The target was the ribosomal silencing factor RsfS from Candidatus Bipolaricaulota.

Target sequence: MSGPERALLDRAAALLAAKKGARLTVVDVGASSIPTSYFLIASGENPVHVRALGNELLAKMPLAPRRVEGMREGRWALLDYGDFVVHLFHDEVRAFYDIEGIWPQTQVTPWTGLHTSPPSV

Starting minibinder sequence: SERAVRRAFFKVAMEILVLAVRVEPIDKDRFLDVLAAALREARRRGLTEPEEAAEFVAEALEEFVEEAKREYYRRARRGGGPPR

Every structure and binding outcome here came from computational prediction, not from measurement.

## Design 1: R22Y

The R22Y variant was predicted to bind RsfS about as well as the starting design, which was retained. On binder helix 1, R22 had formed a salt bridge with target D80 and hydrogen bonds to the backbone of target P35 and G82, but sat near the like charge of target R66. Tyrosine kept the P35 contacts, lost D80 and G82, and packed against and hydrogen-bonded to R66. Together with shifts elsewhere, including a new salt bridge from binder E24 to target R67, the gains and losses may have cancelled.

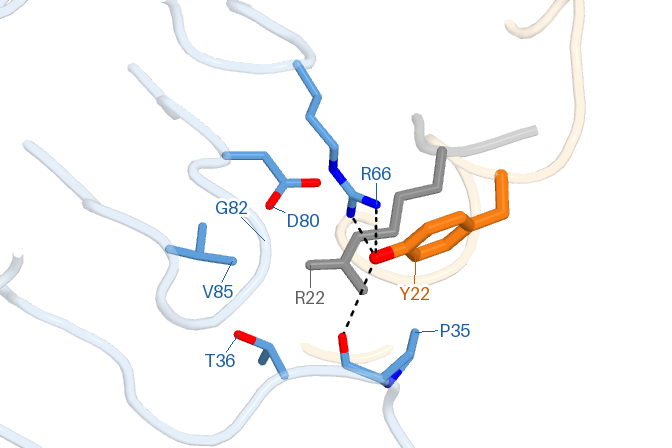
R22Y is shown near target P35, R66, D80 and G82, with the old side chain gray, the new one orange and target residues blue. Dashes in these pictures mark polar contacts in a single prediction; the text follows the consensus of the predictions, so the two can differ.

## Design 2: R6F

Between the starting design and the R6F variant, the better predicted binder was the starting design. R6, on binder helix 1, had rested against target F96 and hydrogen-bonded to its backbone. Phenylalanine has neither a charge nor a side-chain donor, which may have mattered, but the variant could not be placed reliably on the target.

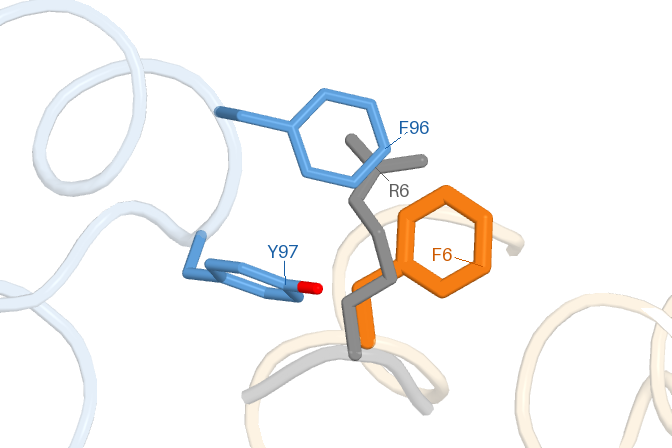
R6F is shown beside target F96 and Y97.

## Design 3: R22K

The R22K variant showed essentially unchanged predicted binding and was not carried forward. Lysine lost the hydrogen bonds to the backbone of target P35 and G82, while keeping the packing against P35 and the salt bridge with target D80. Those hydrogen bonds therefore appeared dispensable.

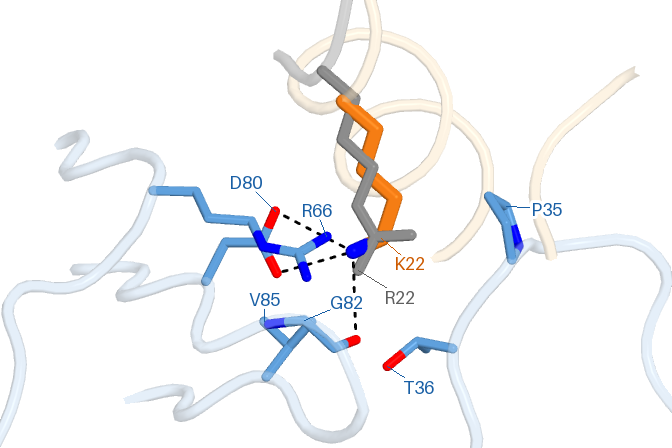
R22K is shown near target P35, R66, D80 and G82.

## Design 4: F10W

F10W was predicted to leave the binder holding the target less tightly. On binder helix 1, F10 had sat in a hydrophobic patch formed by target W76, F89, Y97, I99 and I102. The larger tryptophan may not have fitted there, although no dependable pose emerged to confirm this.

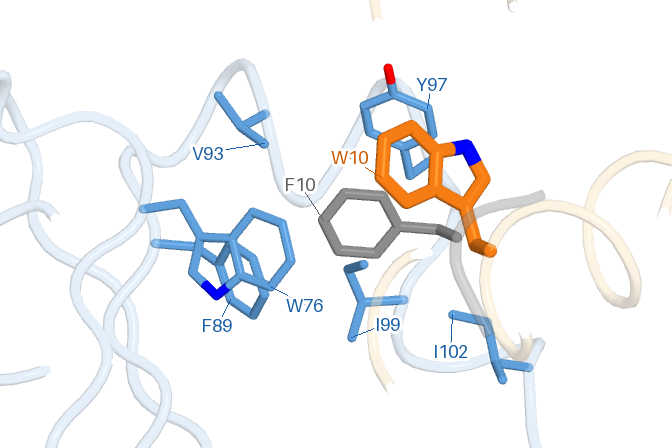
F10W is laid onto the earlier design's pose, among target W76, F89, Y97, I99 and I102.

## Design 5: R7K

The R7K variant was a weaker predicted binder than the best design so far, still the starting sequence. R7, on binder helix 1, had formed a salt bridge with target D98, hydrogen-bonded to the backbone of target G101 and packed against target I102. The variant's placement was uncertain. Since lysine preserved the charge, arginine's reach and multiple donors may have been what counted.

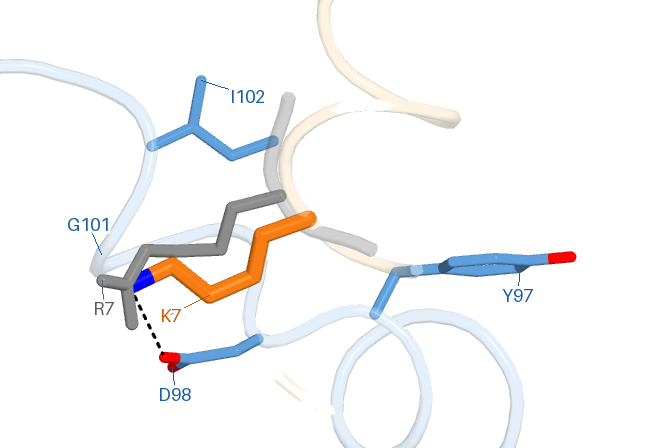
R7K is shown with target Y97, D98, G101 and I102.

## Design 6: V21N

Against RsfS, the V21N variant was modelled as about equal to the best design so far and was not adopted. Like valine, asparagine at this helix 1 position packed against target R67 and E69, and the binder's backbone still hydrogen-bonded to R67. These charged surroundings seemed to accept either a small polar or a small nonpolar side chain.

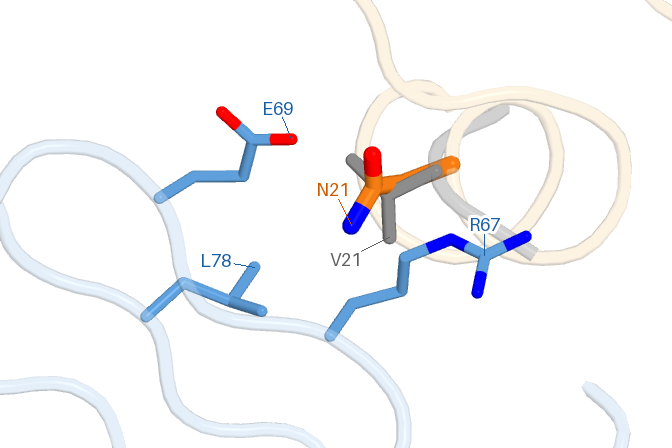
V21N is shown with target R67, E69 and L78.

## Design 7: L19V

Neither the L19V variant nor the best design so far was clearly the better predicted binder, so leucine stayed. L19, on binder helix 1, had touched target loop residues I34 and P35. The shorter valine reached only I34, suggesting that contact with P35 from this position added little.

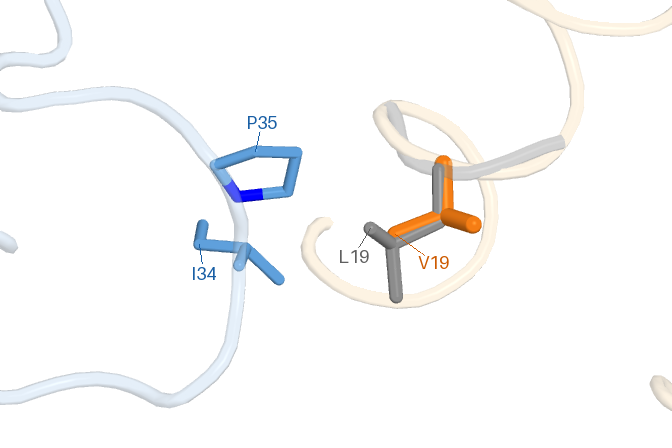
L19V is shown beside target I34 and P35.

## Design 8: M14Q

The M14Q variant showed poorer predicted binding. M14 had projected from binder helix 1 into a cluster of target rings: F39, W76, H87, F89 and W103. The modelling gave no reliable arrangement for the variant. Glutamine is similar in length to methionine, so a plausible cause was the cost of burying a polar amide among aromatic side chains.

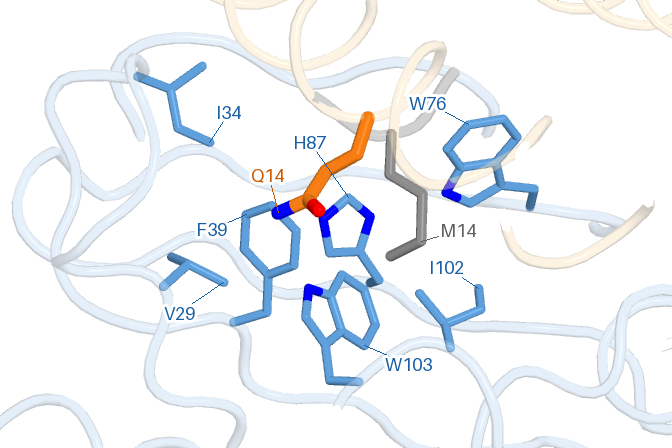
M14Q is laid onto the earlier design's pose, near target F39, W76, H87 and W103.

## Design 9: I26K

I26K was expected to loosen binding. I26, in the binder loop between helices 1 and 2, had only grazed target E69, and the variant's position on the target was unresolved. The contacts did not explain the loss.

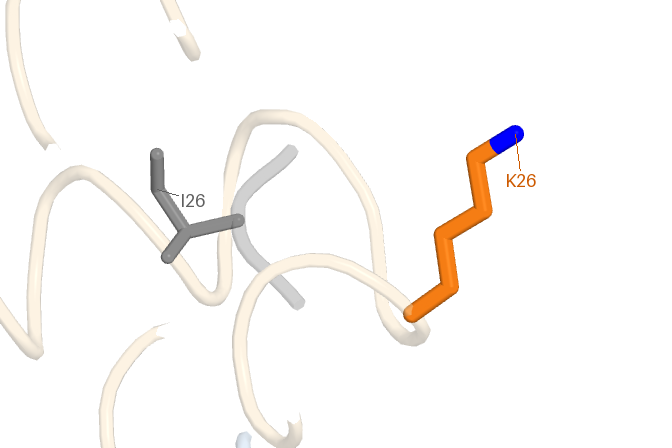
I26K is laid onto the earlier design's pose, with no target residue close enough to be drawn.

## Design 10: F31D

The F31D variant was computed to be a weaker binder than the best design so far. F31, on binder helix 2, had lain against target W76. No trustworthy pose was obtained with aspartate, but replacing a large ring with a short, charged group may have disturbed hydrophobic packing, either at the interface or within the binder.

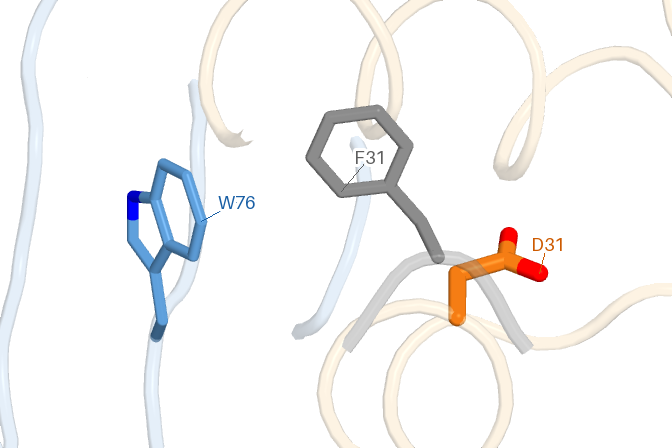
F31D is laid onto the earlier design's pose, beside target W76.

## Design 11: F10A

The F10A variant was predicted to bind RsfS better than the starting design and became the best design so far. Alanine gave up the ring's contacts with target W76, F89, I99 and I102, keeping only Y97. Binder R6 gained packing against target Y97, while binder F31 lost contact with target W76.

Lost contacts alone would not explain an improvement. However, alanine ranked above phenylalanine, and phenylalanine above tryptophan, which suggested that the site was crowded and that a small side chain let the helix sit more comfortably.

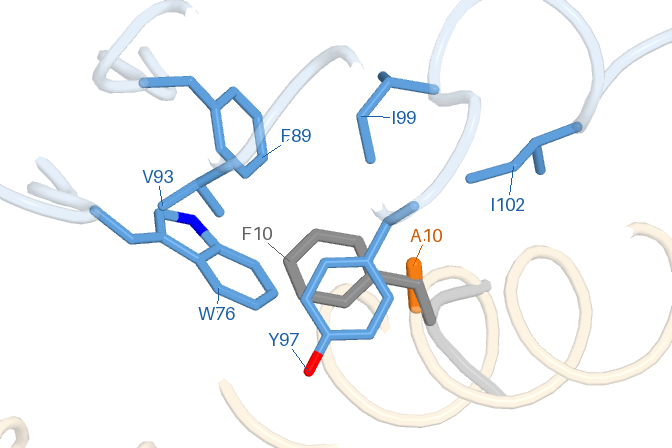
F10A is shown among target W76, F89, Y97, I99 and I102.

## Design 12: F9V

Of the best design so far and its F9V variant, the better predicted binder was the variant, so F9V+F10A was carried forward. Neither side chain at this helix 1 position made steady contact with the target. Elsewhere, binder D27 gained a salt bridge with target R72, binder K28 reached target L78, and binder R7 recovered its hydrogen bond to the backbone of target G101. The benefit was presumably indirect, perhaps through altered packing of the binder's helices.

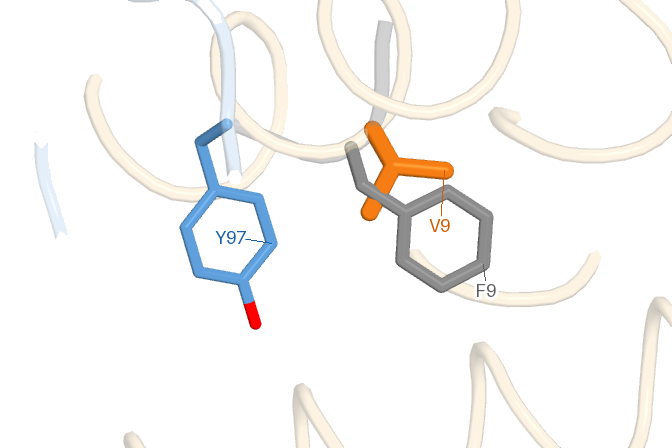
F9V is shown near target Y97.

## Design 13: L35H

The L35H variant was a far weaker predicted binder than the best design so far. L35, on binder helix 2, had packed against target Y97, the ring also contacted by binder R6 and A10. The variant could not be positioned with confidence. A rigid, more polar imidazole was probably a poor substitute for leucine in this hydrophobic cluster.

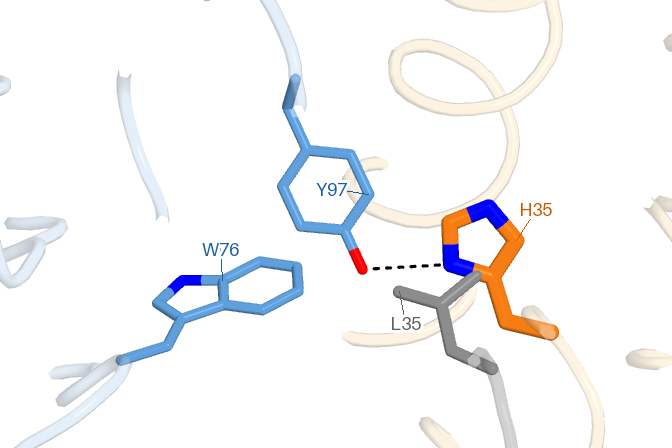
L35H is shown with target W76 and Y97.

## Design 14: R6Y

R6Y was predicted to make binding less tight, and arginine was kept. Tyrosine still packed against target F96 and Y97 but lost the hydrogen bond to the F96 backbone. As with R6F, an aromatic ring apparently could not stand in for arginine's charged, hydrogen-bonding tip.

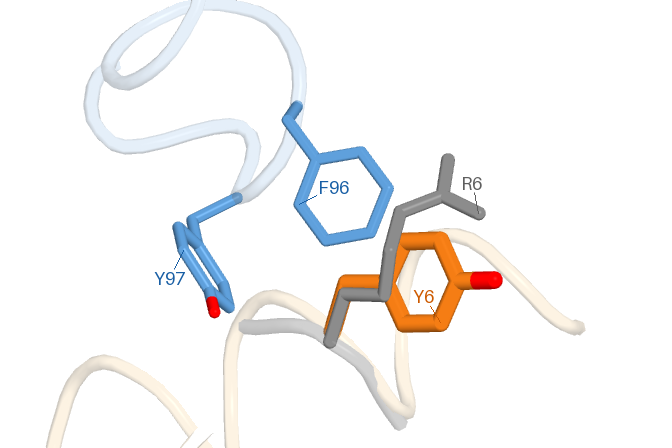
R6Y is shown beside target F96 and Y97.

## Design 15: R6K

The R6K variant was modelled as a weaker binder than the best design so far. Lysine still touched target F96, but lost both the hydrogen bond to its backbone and the packing against target Y97. Binder V21 also stopped packing against target R67. Taken with the aromatic swaps, this suggested that position 6 benefited from arginine's combination of length, flat tip and donors, beyond charge or bulk alone.

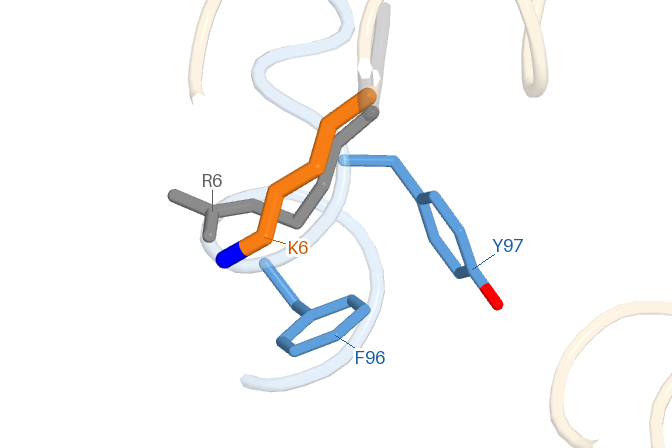
R6K is shown beside target F96 and Y97.

## Design 16: K28V

Against RsfS, the K28V variant was a far better predicted binder than the best design so far, and the swap was kept. On binder helix 2, K28 had packed against target E69, G70, W76 and L78 and hydrogen-bonded to the W76 backbone. Valine lost that bond and the L78 contact but kept the rest. Binder L17 and F31 regained contact with target W76 as binder L32 lost it, and binder V21 reached target L78.

A compact hydrophobic side chain may have avoided the cost of partly burying a charge and allowed its neighbours to settle around target W76.

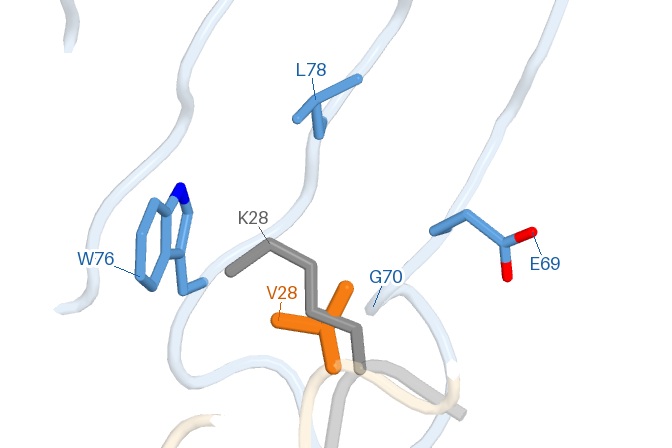
K28V is shown with target E69, G70, W76 and L78.

## The best design and what RsfS favored

The best design overall was F9V+F10A+K28V. It had a confidently modelled interface and was predicted to bind far better than the starting design.

Final sequence: SERAVRRAVAKVAMEILVLAVRVEPIDVDRFLDVLAAALREARRRGLTEPEEAAEFVAEALEEFVEEAKREYYRRARRGGGPPR

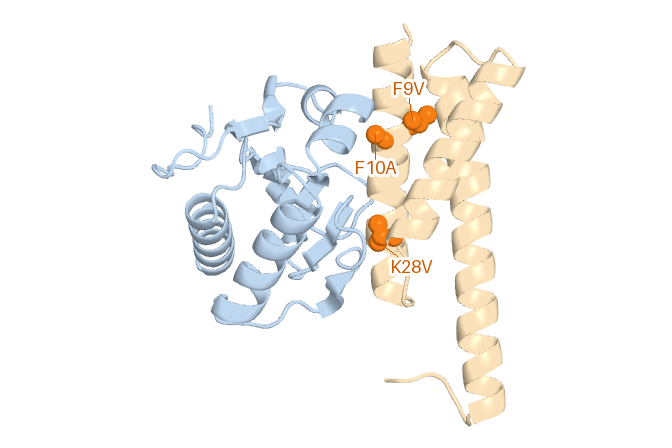
The whole final complex is shown with the target pale blue, the binder pale orange and the side chains of F9V+F10A+K28V as orange spheres.

The predictions favored a hydrophobic face, built from binder helices 1 and 2, covering the target's strands and the neighbouring helical residues F96 and Y97. Binder M14 sat in the target's aromatic cluster, binder L17, V28 and F31 surrounded target W76, and binder V9, A10 and L35 met target Y97. Methionine at binder position 14, phenylalanine at 31 and leucine at 35 each ranked above the more polar replacement tried. Smaller nonpolar side chains were preferred at positions 9, 10 and 28, even where contacts were given up.

Around this face, the predictions favored arginine at binder position 7, paired with target D98 and the G101 backbone, and at position 6, against target F96 and Y97. Binder R6 lacked its hydrogen bond in the final model, so that bond may not have been its whole contribution. Binder D27, D29 and D33 formed salt bridges with the target loop bearing R72 and R75, though no swap tested them. Binder positions 19, 21 and 22 tolerated the swaps tried.

The predictions argued against extra bulk at binder position 10, polar or charged groups at 14, 31 and 35, aromatic rings at 6, and lysine at 6, 7, 26 or 28.